Biochemist: The target is a DUF2877 domain-containing protein from Enterococcus.

Target sequence: MVWSQIEGTIDEINPKLIYNLKNNFQSLGIDEKTELVANERDQLLIEEFLDANWENHEFFQQFVAHFLGRGIGLTPSGDDMLMGMIMISNSFSMPMEWSSFILTQLERTQTTKVSDAYYKALLSGYISTQFVSLLQIIKDKKMTDWNEAISRIADYGHTSGWDTLFGIFLFLQKLEKSLS

Starting binder: MSAKEFVEDMREILETLMAFFKRKAEEGNEEEKELLAEVMEEMREEFKKQGLSDEFEEFYKKLR

Structure prediction before any mutation:
Amino acid sequence: MVWSQIEGTIDEINPKLIYNLKNNFQSLGIDEKTELVANERDQLLIEEFLDANWENHEFFQQFVAHFLGRGIGLTPSGDDMLMGMIMISNSFSMPMEWSSFILTQLERTQTTKVSDAYYKALLSGYISTQFVSLLQIIKDKKMTDWNEAISRIADYGHTSGWDTLFGIFLFLQKLEKSLS
Amino acid sequence: MSAKEFVEDMREILETLMAFFKRKAEEGNEEEKELLAEVMEEMREEFKKQGLSDEFEEFYKKLR
Repeated sequence: MVWSQIEGTIDEINPKLIYNLKNNFQSLGIDEKTELVANERDQLLIEEFLDANWENHEFFQQFVAHFLGRGIGLTPSGDDMLMGMIMISNSFSMPMEWSSFILTQLERTQTTKVSDAYYKALLSGYISTQFVSLLQIIKDKKMTDWNEAISRIADYGHTSGWDTLFGIFLFLQKLEKSLS
Repeated sequence: MSAKEFVEDMREILETLMAFFKRKAEEGNEEEKELLAEVMEEMREEFKKQGLSDEFEEFYKKLR
């Protein structure tokens, strides 16, 4: 399954669109549904992510190193979050070095083989149907199906859907902050 | 999580990965064959932990 990227650059991205989209995600109460932020270190890294210069590659490599493989199950929560960030970043054609950060870290830190393969598929443009549906709604700005799309993702795994939505939300928060 | 929900979640993951692996095989890329085998063995063990080994084997046959 492959999705179409949302075309655009930061200079062409509508701040009102990003603000409204971020608020739609915020209204879901994602912070209360994910267990990813378990301690002070997690919280500090999230805050630092929101404030980091987009070109601070050293920090982004550190961020990936902290969260990749974090959690239990075949798709650990940290991997789900990072995949959410990659999905939405690619949809806005953001010049992030995700391939470099992820592939470098996979050589250093072990996660599940399922996540390893899923990262490689994602970086090649393959994502599962429920996320394709959400990204298409965002790309087309057709929000009438928003609740159904979110519900499909929220039913995915115990926390995996919410962890992925958290990654999307964090990226949108950062993007909004950089536009203000 | 129910067994039904678990199996459906795993199906979505595998369908995505199988599309990727099939494309790589069509390109003659042998490097991904080892990863696919590792993925399938990892999933078999997880289904076994959930008491769903028969469900995995039936599922695997449908994918092949």

Every structure and binding effect we discuss is computed, not measured.

The first trial changes the binder's leucine 35 to glutamate. What's that likely to do to binding?

Structural biologist: Likely nothing, going by the prediction, so the starting design remains the running best. Leu35 rests against the target's Lys113, Asp116 and Ala117. Glu35 gives that up and forms a salt bridge with Lys120, but sits near the like-charged Asp116. The gain and the costs may cancel.

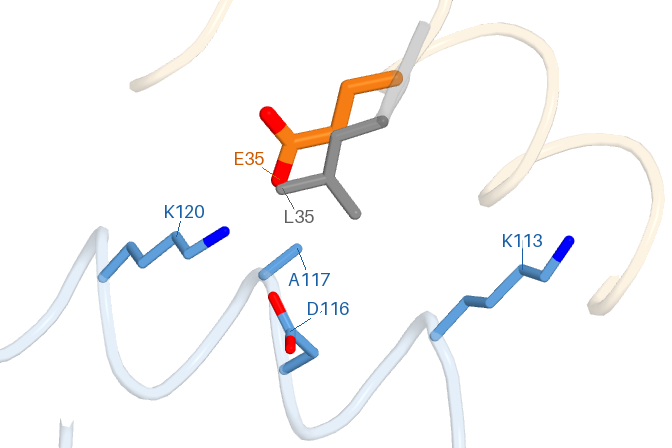
Leucine 35 to glutamate beside Lys113, Asp116, Ala117 and Lys120, with the old side chain gray, the new one orange and target residues blue. The close-ups each come from a single predicted structure, whose polar contacts are dashed; the text follows the consensus of the predictions, so the two can differ.

Biochemist: Claim: the alanine 19 to proline variant and the running best bind about equally. True or false?

Structural biologist: False; the variant is predicted to bind better and becomes the running best. Ala19, in the binder's first helix, touches the target's Tyr126, whereas Pro19 meets its Val2 and Trp3. The binder's Met10 also gains target Leu74, and its Thr16 gains Ser128. Proline usually strains a helix, so a small bend may improve the fit.

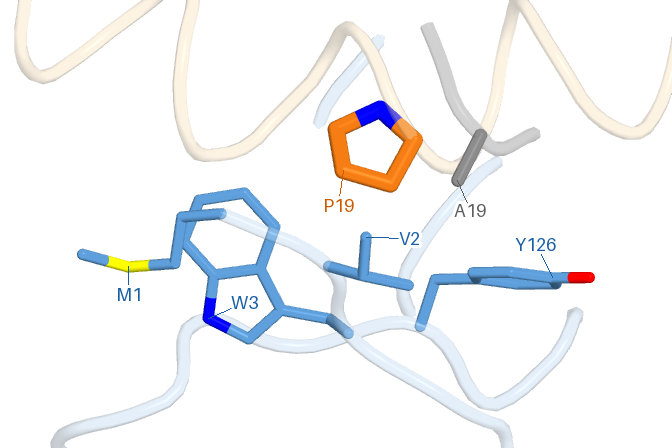
Alanine 19 to proline, with the target's Met1, Val2, Trp3 and Tyr126.

Biochemist: A basic question: what do aspartate 9 to glutamate and phenylalanine 20 to asparagine together do to affinity?

Structural biologist: They reduce it sharply in the prediction. Phe20 lies against the target's Lys120, Ala121, Ser124 and Tyr126; the small, polar Asn20 leaves that patch and touches Trp3. Glu9 trades a hydrogen bond to target His158 for contact with Gly157. I suspect the missing ring, but the substitutions aren't separated.

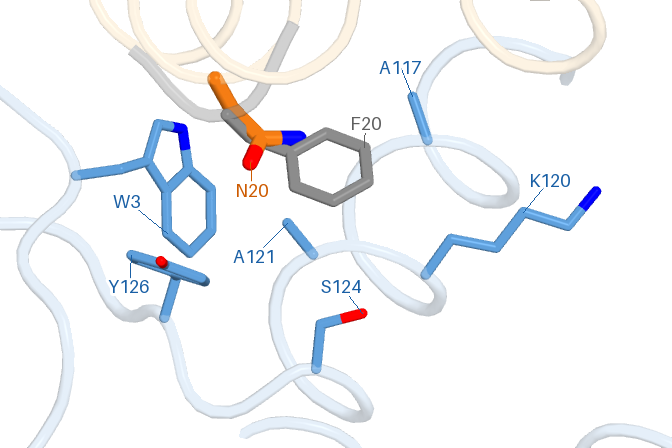
Phenylalanine 20 to asparagine, with the target's Trp3, Ala117, Lys120, Ala121, Ser124 and Tyr126.

Biochemist: Is binding enhanced by proline 19 to leucine?

Structural biologist: No, it's predicted to be diminished, so proline stays. Leu19 touches the target's Tyr126 instead of Val2 and Trp3. Meanwhile the binder's Met10 loses Leu74, and its Ile13 loses Val114 and Tyr118. That supports the idea that proline influences how the whole helix sits.

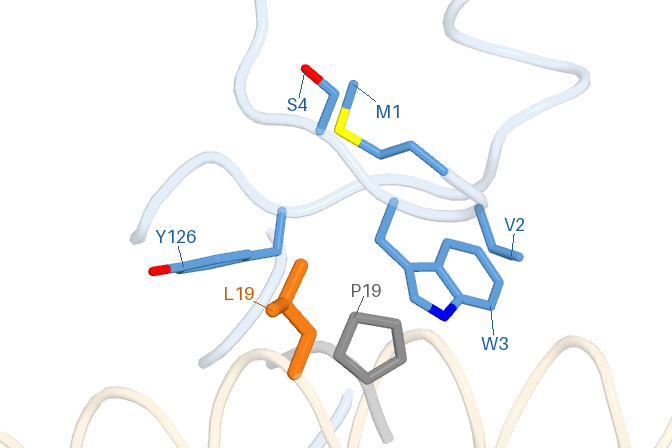
Proline 19 to leucine, with the target's Met1, Val2, Trp3, Ser4 and Tyr126.

Biochemist: What is the net effect of aspartate 9 to histidine plus phenylalanine 20 to tyrosine?

Structural biologist: A predicted net gain, and both carry forward. His9 exchanges the hydrogen bond to target His158 for packing against Tyr156 and Gly157. Tyr20 keeps the ring and its contacts with Lys120, Ala121, Ser124 and Tyr126, and the binder's Thr16 picks up Ile127. Neither substitution can be credited alone.

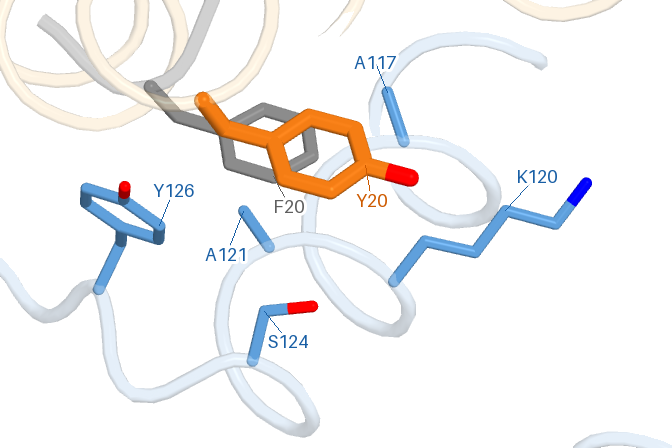
Phenylalanine 20 to tyrosine, with the target's Ala117, Lys120, Ala121, Ser124 and Tyr126.

Biochemist: What are leucine 17 to isoleucine, tyrosine 20 to arginine and glutamate 42 to glutamine likely to do?

Structural biologist: They're expected to diminish binding greatly. In the running best, Leu17 sits on the target's Ala117 and Tyr118, Tyr20 covers its patch, and Glu42, in the second helix, hydrogen-bonds to the backbone of Lys113 and Val114. The variant can't be placed reliably on the target, so I can't describe new contacts or assign blame.

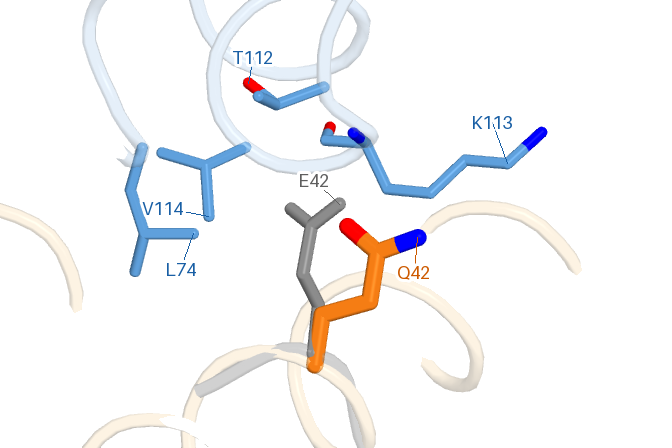
Glutamate 42 to glutamine, laid onto the earlier design's pose, with the target's Leu74, Thr112, Lys113 and Val114.

Biochemist: Claim: a variant with isoleucine 13 to valine, glutamate 15 to arginine and threonine 16 to valine binds about as well as the running best. True or false?

Structural biologist: False; it's predicted to bind better, and all three are kept. Val16 retains threonine's contacts with the target's Tyr118, Ile127 and Ser128 and adds Tyr126. Swapping a hydroxyl for a methyl plausibly suits those largely nonpolar neighbors. Val13 keeps Tyr118 but loses Val114, and neither residue at 15 steadily touches the target. The credit belongs to the set.

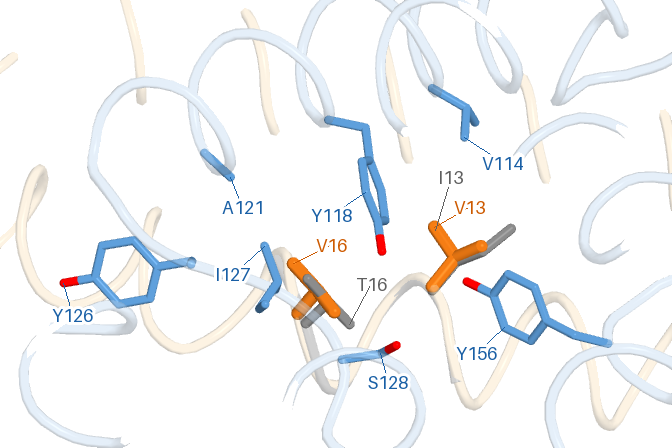
Threonine 16 to valine and isoleucine 13 to valine, with the target's Val114, Tyr118, Ala121, Tyr126, Ile127, Ser128 and Tyr156.

Biochemist: What does valine 16 to lysine do to affinity?

Structural biologist: It greatly reduces the predicted affinity. Lys16 keeps the target's Tyr118 but leaves Tyr126, Ile127 and Ser128, reaching its Met1, Trp3 and Tyr156 instead. A backbone hydrogen bond to Trp3 evidently doesn't compensate. A long, charged chain seems a poor match for the site valine occupies.

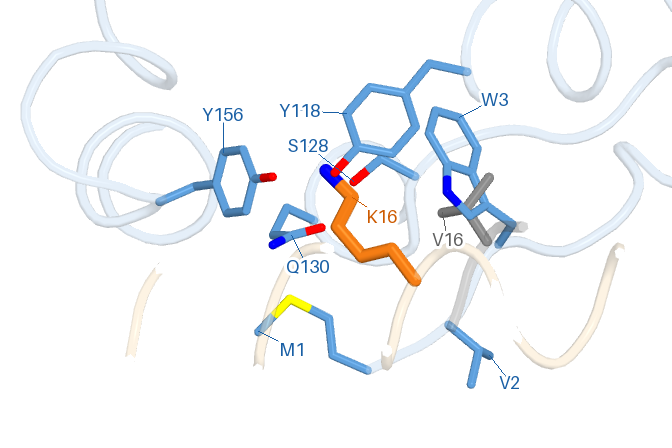
Valine 16 to lysine, with the target's Met1, Val2, Trp3, Tyr118, Ser128, Gln130 and Tyr156.

Biochemist: Is binding enhanced by combining phenylalanine 21 to isoleucine, glutamate 38 to glutamine and glutamate 42 to leucine?

Structural biologist: No, it's predicted to be greatly diminished. Phe21 normally touches the target's Ala117, and Glu38 forms a salt bridge with Lys113. Glutamine lacks that charge, and a leucine side chain can't make Glu42's hydrogen bonds. With no dependable model of this complex, the cause stays open.

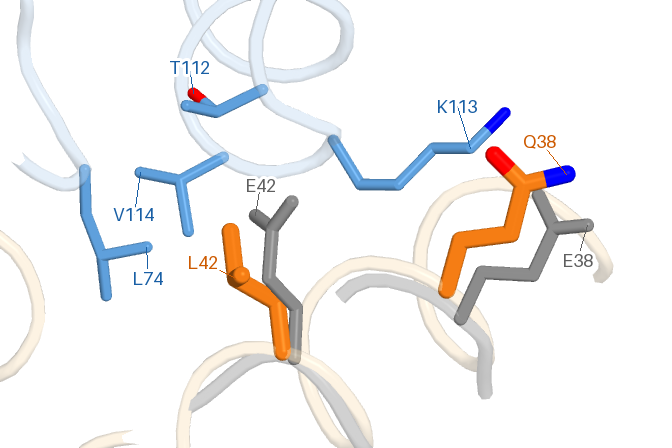
Glutamate 42 to leucine and glutamate 38 to glutamine, laid onto the earlier design's pose, with the target's Leu74, Thr112, Lys113 and Val114.

Biochemist: What is the net effect of tyrosine 20 to lysine?

Structural biologist: A large predicted loss. Lys20 still touches the target's Ala121 and Tyr126, but not Lys120 or Ser124. A flexible chain probably can't replace the ring's broad face, and its positive charge may be unwelcome near Lys120.

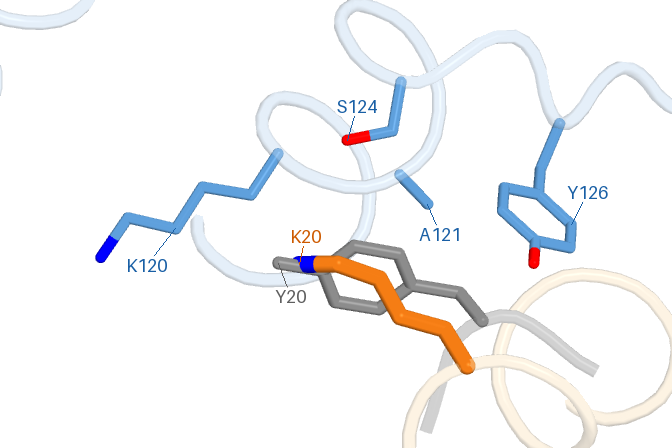
Tyrosine 20 to lysine, with the target's Lys120, Ala121, Ser124 and Tyr126.

Biochemist: What's likely to follow from glutamate 12 to isoleucine, valine 16 to tryptophan and glutamate 42 to histidine?

Structural biologist: Binding is predicted to be much weaker. Ile12 touches the target's Tyr156 as glutamate does. Trp16 loses Tyr126 and extends to Trp3, Met87 and Phe131. His42 keeps Leu74 and Thr112 but loses the hydrogen bonds to the Lys113 and Val114 backbone. Crowding at 16 or those missing bonds could be responsible.

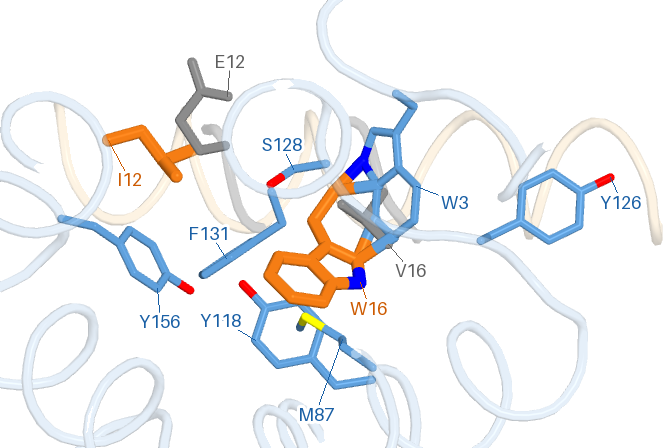
Valine 16 to tryptophan and glutamate 12 to isoleucine, with the target's Trp3, Met87, Tyr118, Tyr126, Ser128, Phe131 and Tyr156.

Biochemist: Claim: tyrosine 20 to phenylalanine, glutamate 42 to glutamine and glutamate 46 to tryptophan together leave binding about the same. True or false?

Structural biologist: False; the variant is predicted to bind worse. Phe20 and Gln42 preserve their predecessors' contacts, hydrogen bonds included, and Trp46 keeps the target's Leu74 while adding Gly73. The contacts don't explain the loss, though neutral glutamine may accept those bonds more weakly.

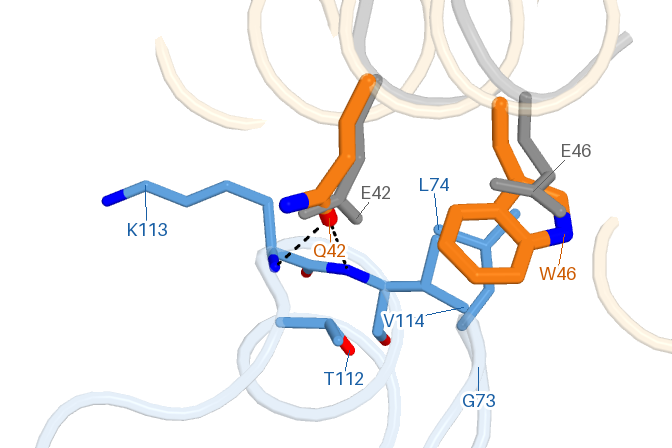
Glutamate 42 to glutamine and glutamate 46 to tryptophan, with the target's Gly73, Leu74, Thr112, Lys113 and Val114.

Biochemist: What does valine 16 to tryptophan do to affinity when paired with glutamate 42 to leucine?

Structural biologist: The pair reduces it sharply in the prediction. Trp16 here touches the same target residues as valine, but Leu42 only grazes Lys113 and Val114, without hydrogen bonds. The binder's Met43 also loses Val114. That points toward position 42, without clearing the tryptophan.

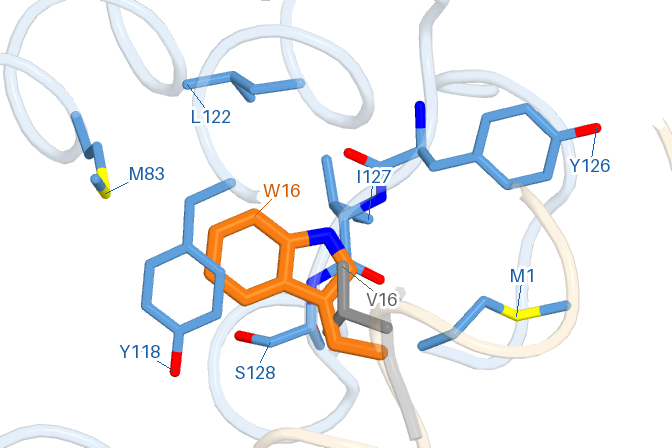
Valine 16 to tryptophan, with the target's Met1, Met83, Tyr118, Leu122, Tyr126, Ile127 and Ser128.

Biochemist: Is binding enhanced by tyrosine 20 to valine?

Structural biologist: No, the prediction has it greatly diminished. Like lysine, Val20 keeps the target's Ala121 and Tyr126 and loses Lys120 and Ser124. Valine is uncharged, so the shared problem is probably the missing ring; being hydrophobic doesn't seem enough.

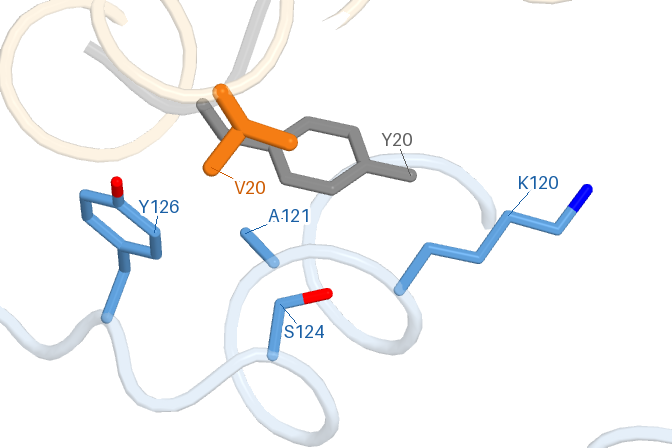
Tyrosine 20 to valine, with the target's Lys120, Ala121, Ser124 and Tyr126.

Biochemist: What is the net effect of the binder's methionine 1 to tryptophan with leucine 17 to tyrosine?

Structural biologist: A large predicted loss. Trp1, in the opening loop, keeps methionine's contacts with the target's Gly157 and His158. Tyr17 holds Ala117 but loses Tyr118. Its rigid ring may not fit where leucine does, although this trial doesn't isolate it.

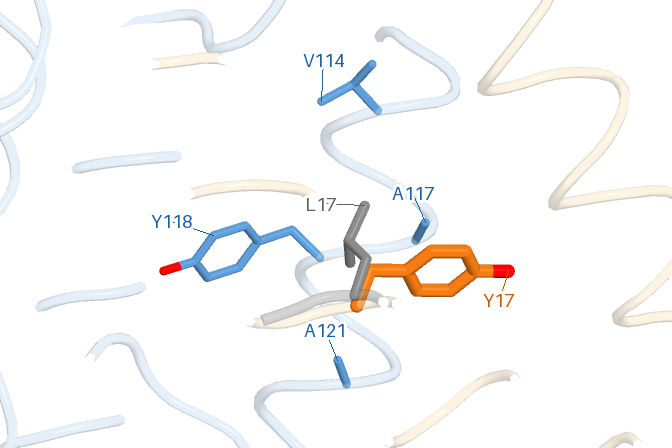
Leucine 17 to tyrosine, with the target's Val114, Ala117, Tyr118 and Ala121.

Biochemist: What's glutamate 38 to arginine likely to do to binding?

Structural biologist: Likely nothing, as modelled, so glutamate stays. Arg38 still packs against the target's Lys113, but the salt bridge gives way to like charges side by side. Presumably that bridge contributes little, as is common when water can screen the charges.

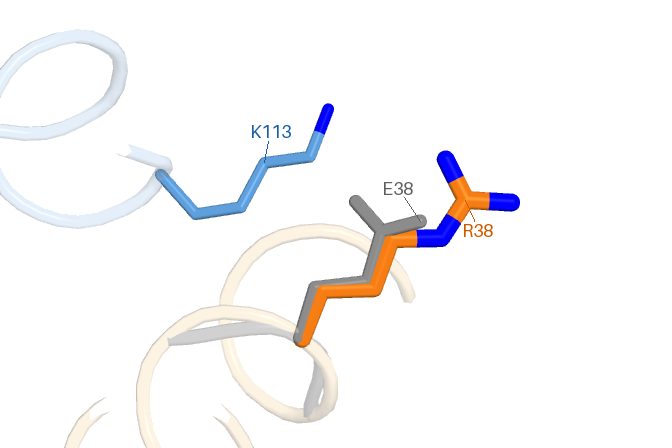
Glutamate 38 to arginine, with the target's Lys113.

Biochemist: Claim: the glutamate 32 to histidine variant and the running best bind about equally. True or false?

Structural biologist: True, about equally in the prediction, and the running best stands. Either side chain only brushes the target's Lys120, so there seems little to gain or lose.

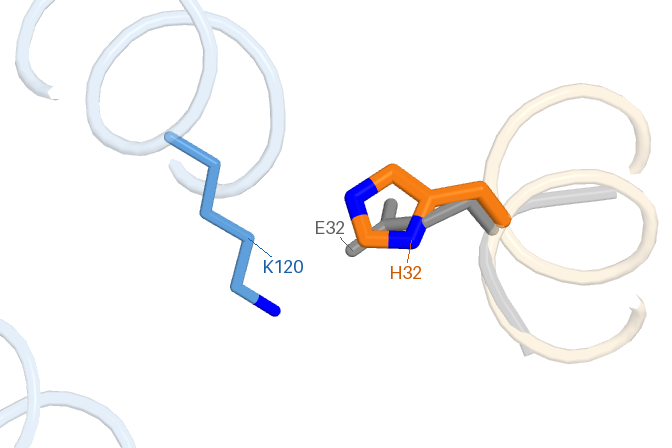
Glutamate 32 to histidine, with the target's Lys120.

Biochemist: What does glutamate 42 to phenylalanine do to affinity?

Structural biologist: It reduces the predicted affinity. Phe42 packs against the target's Leu74, Thr112, Lys113 and Val114, but can't hydrogen-bond to the Lys113 and Val114 backbone as glutamate does. With this substitution isolated, the likely lesson is that packing doesn't replace those bonds.

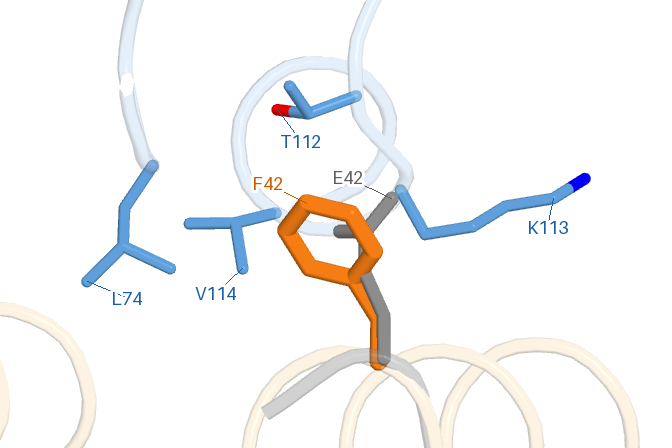
Glutamate 42 to phenylalanine, with the target's Leu74, Thr112, Lys113 and Val114.

Biochemist: Which design is best overall?

Structural biologist: The one carrying His9, Val13, Arg15, Val16, Pro19 and Tyr20. It's predicted to bind far better than the starting design, with a confidently modelled interface.

Final binder: MSAKEFVEHMREVLRVLMPYFKRKAEEGNEEEKELLAEVMEEMREEFKKQGLSDEFEEFYKKLR

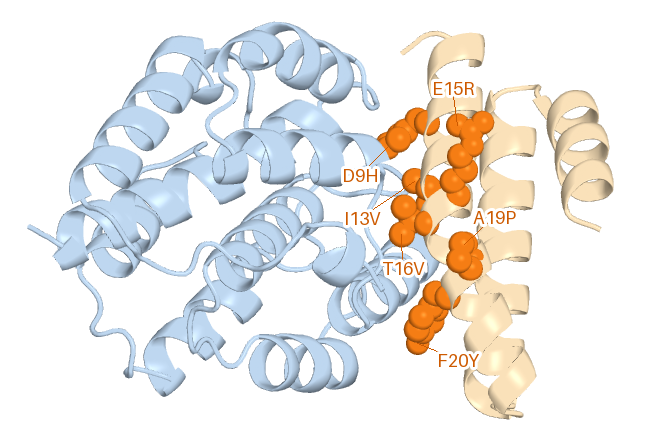
The final complex, with the target pale blue, the binder pale orange and side chains that differ from the start as orange spheres.

Biochemist: So what does this target want from a binder?

Structural biologist: The predictions favor an aromatic ring at binder position 20, spanning the target's Lys120, Ala121, Ser124 and Tyr126. They favor a compact, uncharged residue such as valine at 16, against Tyr118 and Tyr126 through Ser128, and glutamate at 42, bonded to the Lys113 and Val114 backbone. Proline beats alanine and leucine at 19, though it ends up against Tyr126, so its contacts with Val2 and Trp3 are probably not the reason.

Leu17 on the target's Ala117 and Tyr118 looks worth keeping, as do His9 and Val13, but each changes only alongside other substitutions. Binder positions 32, 35 and 38 tolerate the charge changes tried. The predictions argue against lysine or valine at 20, lysine at 16 and phenylalanine at 42 and, less conclusively, against tryptophan at 16, tyrosine at 17 or any other replacement tried for Glu42.